The target was a bacterial ferredoxin.

Its sequence: MTNMTHAHSHPDTCFTCAEACERCVTACLEMGDQDSKHHDLTLCIQLCRDCADICTLCGRLDARGSQFSKQFMQLCADVCEACATECEKHADHHAHCKACAEACRRCAEECRQMAN

The starting nanobody, numbered sequentially along its chain: QVQLVETGGGLVQAGGSLRLSCAASGNISNVLFMGWFRQAPGKQRELVAAILRFSLEIYADSVKGRFTISRDNTKGSVYLQMNSLKPEDTAVYYCAAVILEEGGEIEQYWGRGTQVTVSS

In silico complex, binder last:
Amino acid sequence: MTNMTHAHSHPDTCFTCAEACERCVTACLEMGDQDSKHHDLTLCIQLCRDCADICTLCGRLDARGSQFSKQFMQLCADVCEACATECEKHADHHAHCKACAEACRRCAEECRQMAN
Amino acid sequence: QVQLVETGGGLVQAGGSLRLSCAASGNISNVLFMGWFRQAPGKQRELVAAILRFSLEIYADSVKGRFTISRDNTKGSVYLQMNSLKPEDTAVYYCAAVILEEGGEIEQYWGRGTQVTVSS
């Protein structure tokens, strides 16, 4: 099995997603101070924090060649999909949520492909 | 060091219910994840349900609506309520935890597993 390498690695996709999630958390907290009564961002913040944690773990396990990387890729894909779905609800008004959702969708797709 | 001990497995008829418990002991001060994986004979270990630090609950599609995960943060215990059990739920169920330890190391811990057998 000699897969020619891609221009990027899967750990990079995971870490990029984690970064997008962290930026989204920060942006949501700043907007929540001014807009919370009409734009409840609590769930978005919680999901982005969970997603950032799991994507960081997934990238580290994959880079290490951990025997558990496929199991945690399953989790990572599901968490990223949940996070993306919530962020998309806010994407029209929150650029960081749009960017986070896009990064999460890509990460979930890669994790599902690699978990198989 | 963290130790996970699963209890609550057994034999049950299709349509029945079981409740799995996972008791965690040791240094559990910074848990990122707790959850359940299962492995049927000849199959890859697969995620069943997980609960994350900020209470996001994740379920495999095959168990949504039938299984419920919950956590007692005070005890570091996690539970899996399994309702409407089907023969395809037959597997060894493993508790897993992921902990951020001193020095920034992320460690995974696994229980020994508990057998769940669902007869038709």

Every structure and binding outcome here was predicted by computer, and none was measured.

## Design 1: positions 52 and 106

We began with L to R at position 52, in CDR2, and I to Q at position 106, in CDR3. Computationally, this binder bound far less favorably than the starting design.

L52 had rested against the target's D50, I54 and V79, while I106 only grazed its L57 and R60. The variant could not be placed reliably, so we had no new contacts to read. Burying arginine's charge beside greasy side chains may have been costly, though either substitution could have been responsible.

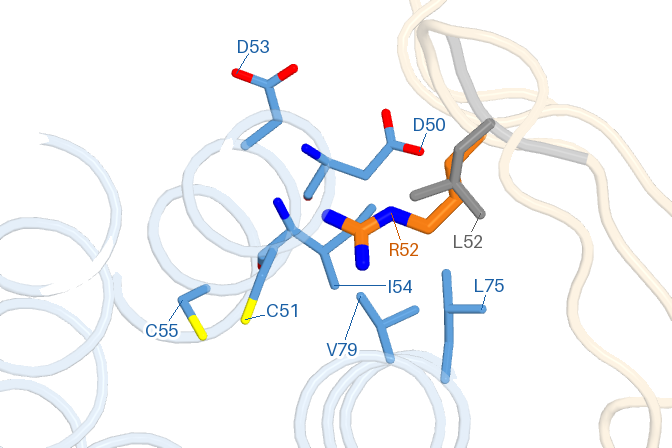
L to R at position 52, overlaid on the earlier pose near target D50, I54 and V79, with the old side chain gray, the new one orange and target residues blue. Throughout, dashed lines are the polar contacts of just the one model drawn; the description keeps to bonds found in a majority of the models.

## Design 2: position 33

Given F to L at position 33, in CDR1, binding was predicted to rise.

The phenylalanine had touched target F72 and L75. Leucine kept L75 and traded F72 for I54, while the binder's R53 gained a salt bridge to target D53. Perhaps the smaller side chain let the loops settle better against the helices. This became the working design.

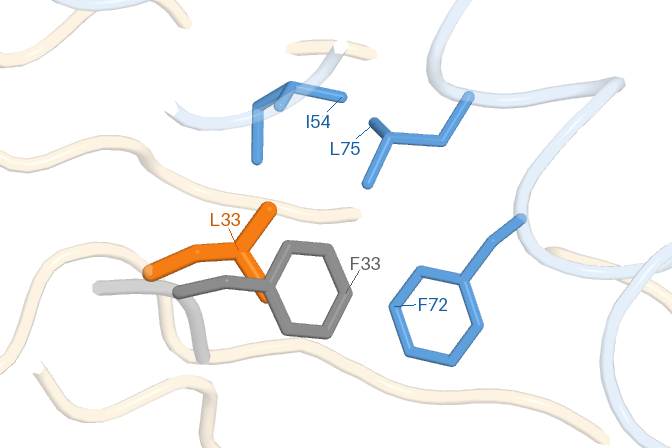
F to L at position 33, with target I54, F72 and L75.

## Design 3: positions 32 and 54

Next came L to K at position 32 and F to L at position 54. Against the working design, the computed outcome was strongly negative.

K32 stayed against target D53 and added a salt bridge to it. L54 kept the ring's contacts with target Q46 and D50 but lost R49, and the binder's framework L47 lost a backbone hydrogen bond to target Q74. The new charge pair may not have repaid the cost of shedding its water, but we could not separate the substitutions.

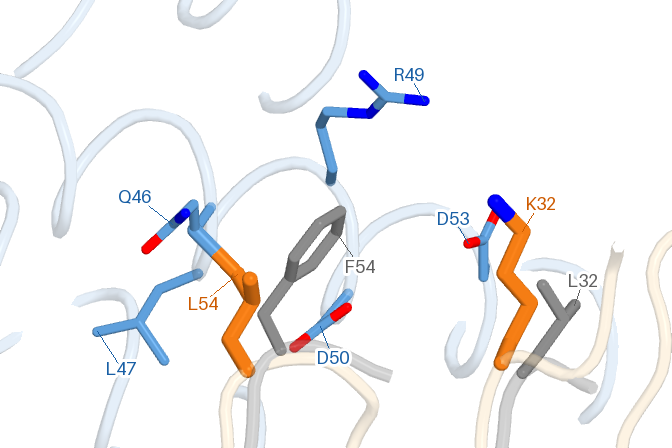
L to K at position 32 and F to L at position 54, with target Q46, R49, D50 and D53.

## Design 4: positions 32 and 58

After L to F at position 32 and I to V at position 58, predicted affinity stood below that of the working design.

F32 spread from target D53 onto D50 and I54, while the shorter V58 held target L75 and D78 but lost V79. The binder's L33 came away from target I54, and framework hydrogen bonds to target Q71 and Q74 disappeared. Together, the changes seemed to shift how the binder sat.

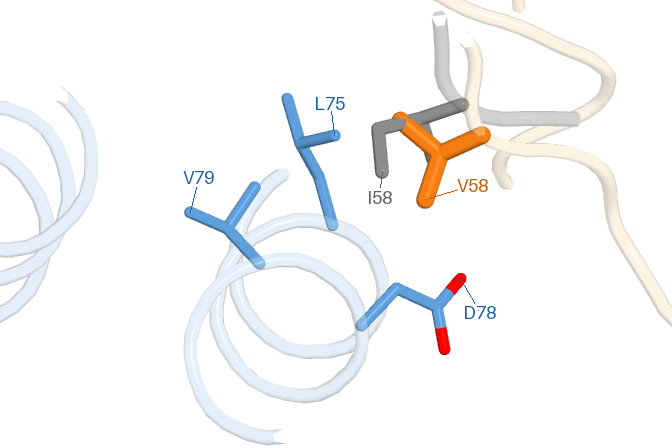
I to V at position 58, with target L75, D78 and V79.

## Design 5: positions 53 and 106

With R to L at position 53 and I to G at position 106, binding was expected to decrease sharply from the working design.

R53 had sat near the like charge of target R49, but it also paired with target D53. Leucine gave up both and merely brushed target D50. Meanwhile I106 had covered target T56 and L57, and glycine scarcely reached L57. Either the missing salt bridge or the missing hydrophobic cover could have mattered.

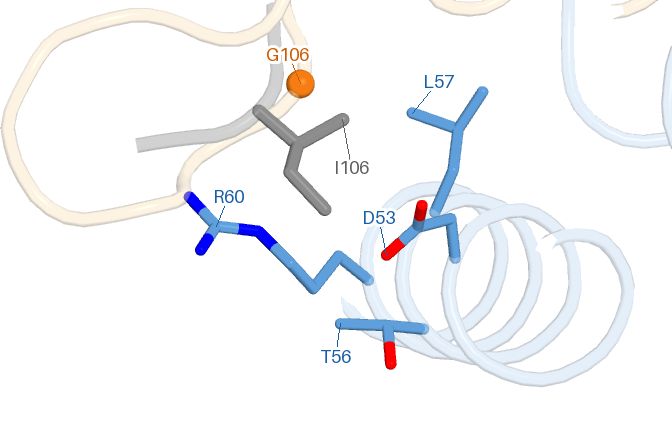
I to G at position 106, with target T56, L57 and R60.

## Design 6: positions 58 and 108

The binder carrying I to Y at position 58 and Q to F at position 108 was computed to bind more favorably than the working design.

Y58 lay along target Q74, L75 and D78, giving up V79. In CDR3, Q108 had touched only target F72, whereas phenylalanine reached L61, F68 and F72, a natural setting for a nonpolar ring. The binder's L33 lost its hold on target I54 and L75, yet the pair came out ahead, and we carried both forward.

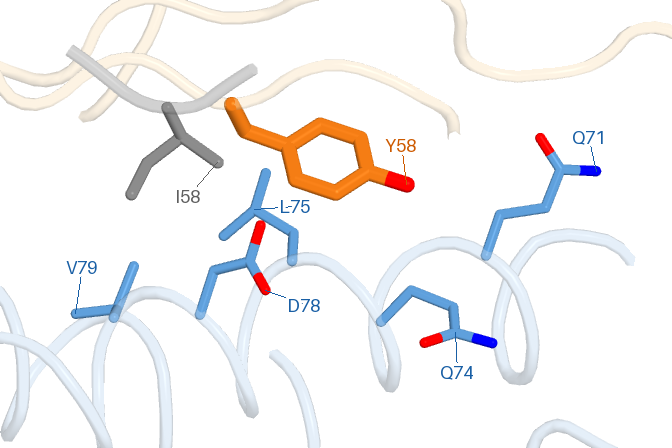
I to Y at position 58, with target Q74, L75, D78 and V79.

## Design 7: position 54

Given F to Y at position 54, predicted binding stayed about level.

Both rings lay against target Q46, R49 and D50, and both residues made a backbone hydrogen bond to D50. The added hydroxyl found no evident partner. The working design kept F54.

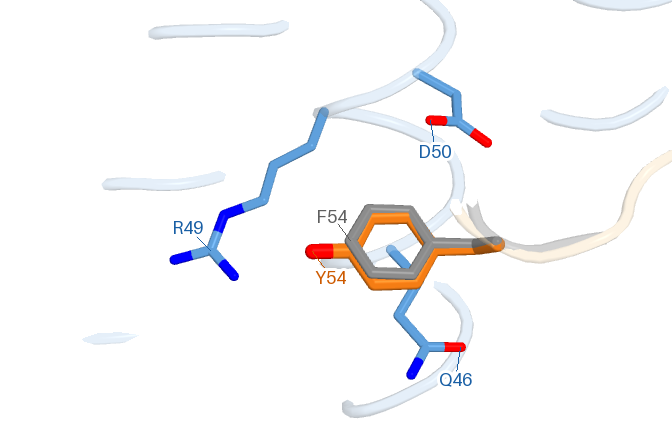
F to Y at position 54, with target Q46, R49 and D50.

## Design 8: positions 32 and 108

Then we had L to F at position 32 with F to Y at position 108. The computed result was far worse than the working design.

F32 met the same target residues as leucine: D53, I54 and L57. Y108, however, left target F68 and F72 and only skimmed L57 and L61. The binder's R53 also lost its salt bridge, which by then was with target D50. I would suspect a hydroxyl unwelcome in that greasy patch, although F32 could have contributed.

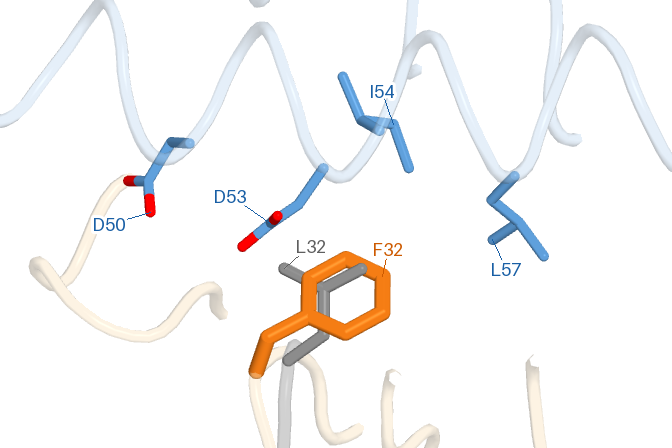
L to F at position 32, with target D53, I54 and L57.

## Design 9: position 52

After L to F at position 52 alone, modelled affinity stood far below that of the working design.

The ring kept leucine's contacts with target D50, I54 and V79 and even added L75. But the binder's L32 lost target I54, and its F54 lost the backbone hydrogen bond to D50. Since phenylalanine is also hydrophobic, the likely trouble was size or shape, with the ring pushing its neighbors out of place.

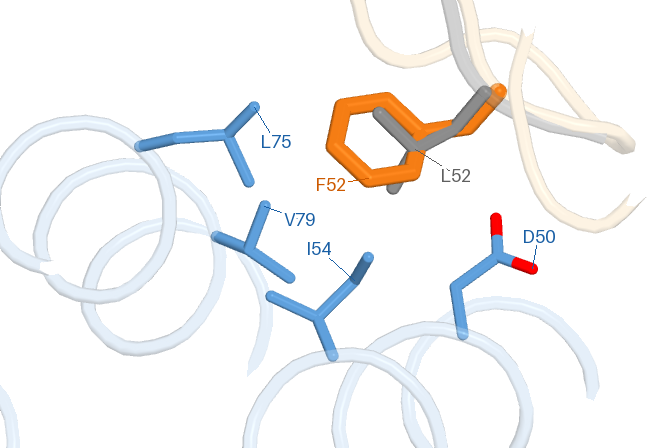
L to F at position 52, with target D50, I54, L75 and V79.

## Design 10: position 108

With F to L at position 108, binding was expected to decrease relative to the working design.

Leucine held target F68 but no longer reached L61 or F72. The binder's V98 picked up F72, while its R53 lost the salt bridge to target D50. This substitution stood alone, so it suggested that hydrophobicity was not enough here and that the ring's reach mattered.

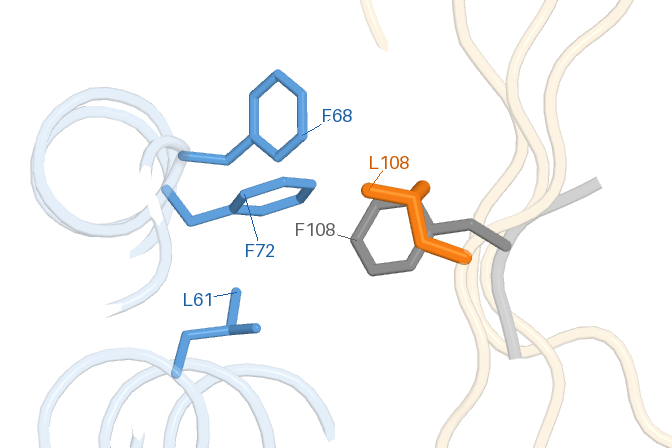
F to L at position 108, with target L61, F68 and F72.

## Design 11: positions 106 and 108

Computationally, the binder with I to L at position 106 and F to W at position 108 bound less favorably than the working design.

L106 retained target L57 and R60 but lost L61. W108 touched the same L61, F68 and F72 as phenylalanine, while the binder's L100 came away from target D53 and T56. Altered branching or extra bulk may have disturbed CDR3.

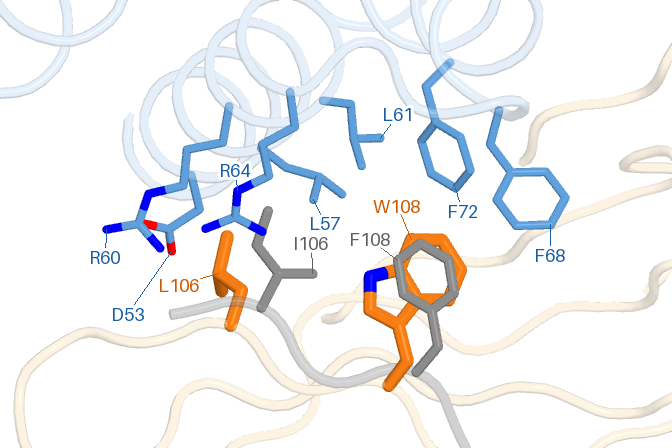
I to L at position 106 and F to W at position 108, with target L57, R60, L61, F68 and F72.

## Design 12: positions 52 and 54

Given L to Y at position 52 and F to Y at position 54, binding was predicted to drop steeply.

Y52 gained a hydrogen bond to target D53 but lost V79, and Y54 withdrew to a faint touch on target D50. Tyrosine at 54 had made little difference alone, so the evidence pointed toward position 52, where a ring again seemed to displace its neighbor.

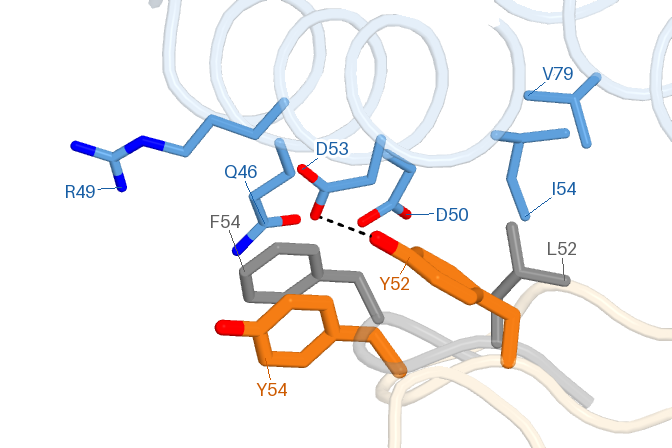
L to Y at position 52 and F to Y at position 54, with target D50, D53, I54 and V79.

## Design 13: positions 52 and 58

For L to K at position 52 with Y to V at position 58, the computed outcome was heavily negative against the working design.

L52 had lain on target D50, I54 and V79, and Y58 on Q74, L75 and D78. No trustworthy arrangement of the new complex emerged. That echoed the arginine design and suggested that position 52 resisted a long, charged side chain, though the lost ring at 58 may also have hurt.

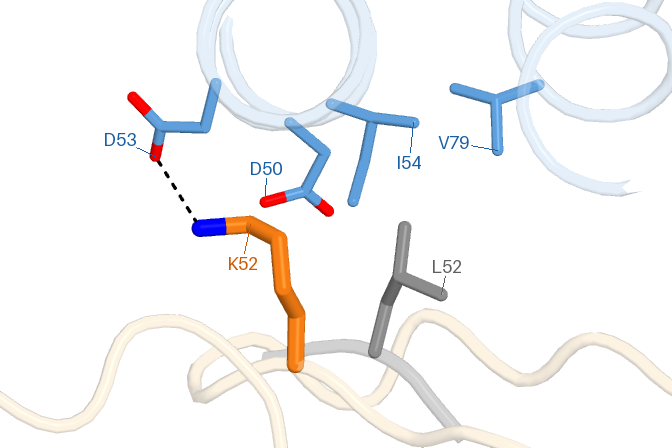
L to K at position 52, with target D50, I54 and V79.

## Design 14: positions 54 and 103

After F to V at position 54 and G to L at position 103, predicted affinity stood roughly level with the working design.

Valine exchanged target Q46 and R49 for target L47, keeping both the packing and the backbone hydrogen bond at D50. Position 103 had no lasting target contact either way. A ring at 54 therefore looked dispensable. Neither substitution was kept.

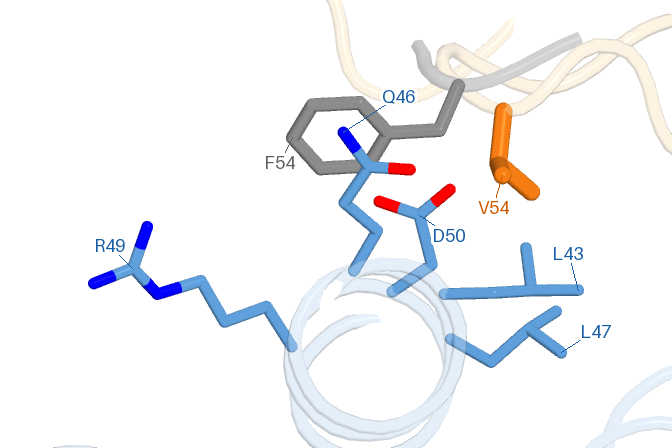
F to V at position 54, with target Q46, L47, R49 and D50.

## Design 15: positions 50 and 106

With A to Y at position 50 and I to E at position 106, binding was expected to fall far below the working design.

Y50 pressed on target L75, which alanine had hardly reached. E106 kept target L57 and L61, lost R60 and formed a salt bridge with R64. However, the binder's framework F37 lost target F68, and its L47 lost target Q71. Bulk at 50 may have lifted the framework away, or the charge at 106 may have sat poorly beside the leucines.

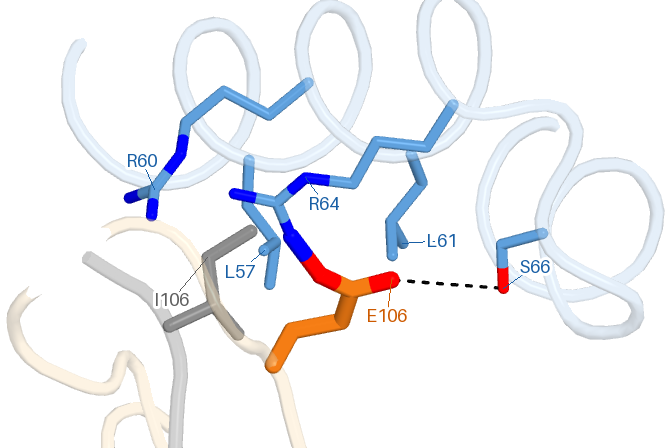
I to E at position 106, with target L57, R60, L61 and R64.

## Design 16: positions 58 and 104

The binder carrying Y to F at position 58 and G to H at position 104 was computed to bind comparably to the working design.

F58 preserved the packing on target Q74, L75 and D78, suggesting the hydroxyl was not essential. G104 had made a backbone hydrogen bond to target R60; histidine leaned on R60 and bonded through the backbone to R64 instead. The binder's F54 lost its bond to target D50. We kept neither substitution.

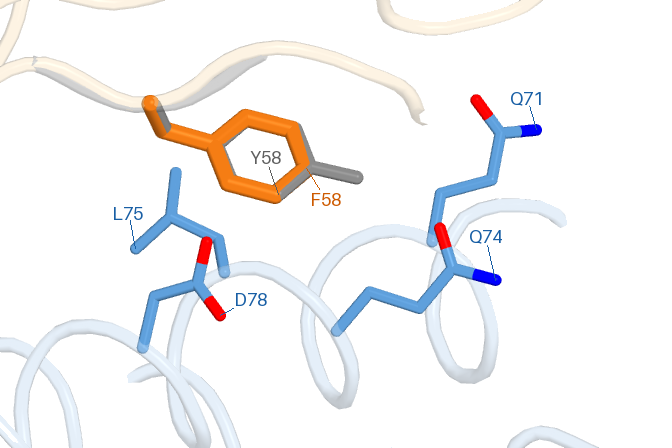
Y to F at position 58, with target Q74, L75 and D78.

## Design 17: positions 55 and 56

Given S to G at position 55 and L to F at position 56, both in CDR2, predicted binding rose.

S55 had made no stable contact, and L56 had touched target V79 and A82. F56 kept those and added D50, L75 and D78. Binder residues 53, 55 and 56 each gained a backbone hydrogen bond to target D50, although R53 lost its salt bridge there. Glycine's flexibility may have let the loop wrap around the aspartate while the ring covered more surface. We kept both, without knowing their separate shares.

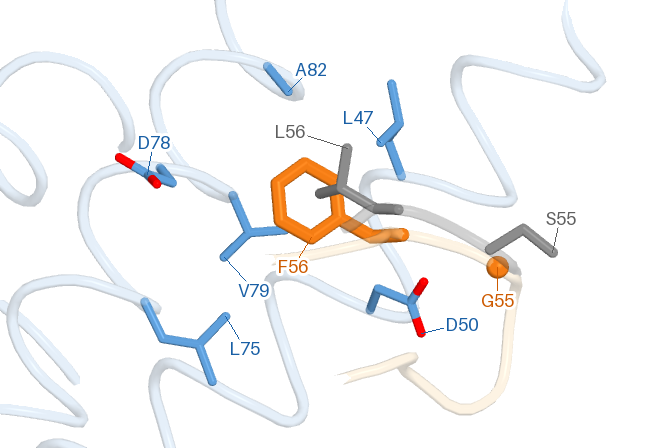
S to G at position 55 and L to F at position 56, with target D50, L75, D78, V79 and A82.

## What the target wanted

That design was the best overall, with a confidently modelled interface and predicted binding far better than the start. It carried L33, G55, F56, Y58 and F108.

Its sequence: QVQLVETGGGLVQAGGSLRLSCAASGNISNVLLMGWFRQAPGKQRELVAAILRFGFEYYADSVKGRFTISRDNTKGSVYLQMNSLKPEDTAVYYCAAVILEEGGEIEFYWGRGTQVTVSS

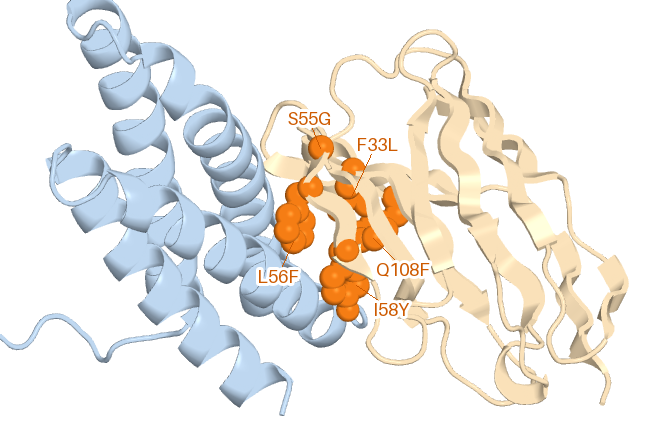
The whole final complex, with the target pale blue, the binder pale orange and side chains differing from the start as orange spheres.

The predictions favored well-fitted hydrophobic side chains across the target's helices. In CDR2, they favored leucine at 52 against target I54, a loop backbone bonding to target D50, glycine at 55 paired with phenylalanine at 56, and a ring at 58 along target Q74, L75 and D78. Position 54 accepted phenylalanine, tyrosine or valine. In CDR1, leucine beat phenylalanine at 33.

In CDR3, they favored phenylalanine at 108 against target L61, F68 and F72. They also supported keeping I106 on target L57, R60 and L61, and L32 on target D53, although those positions only ever changed alongside others. The framework completed the interface at target F68, Q71 and F72.

They argued against rings or positive charges at 52, against shrinking the side chain at 108, and less directly against enlarging it or adding a hydroxyl. A new salt bridge or extra packing was no guarantee of better predicted binding, especially when neighboring contacts were lost.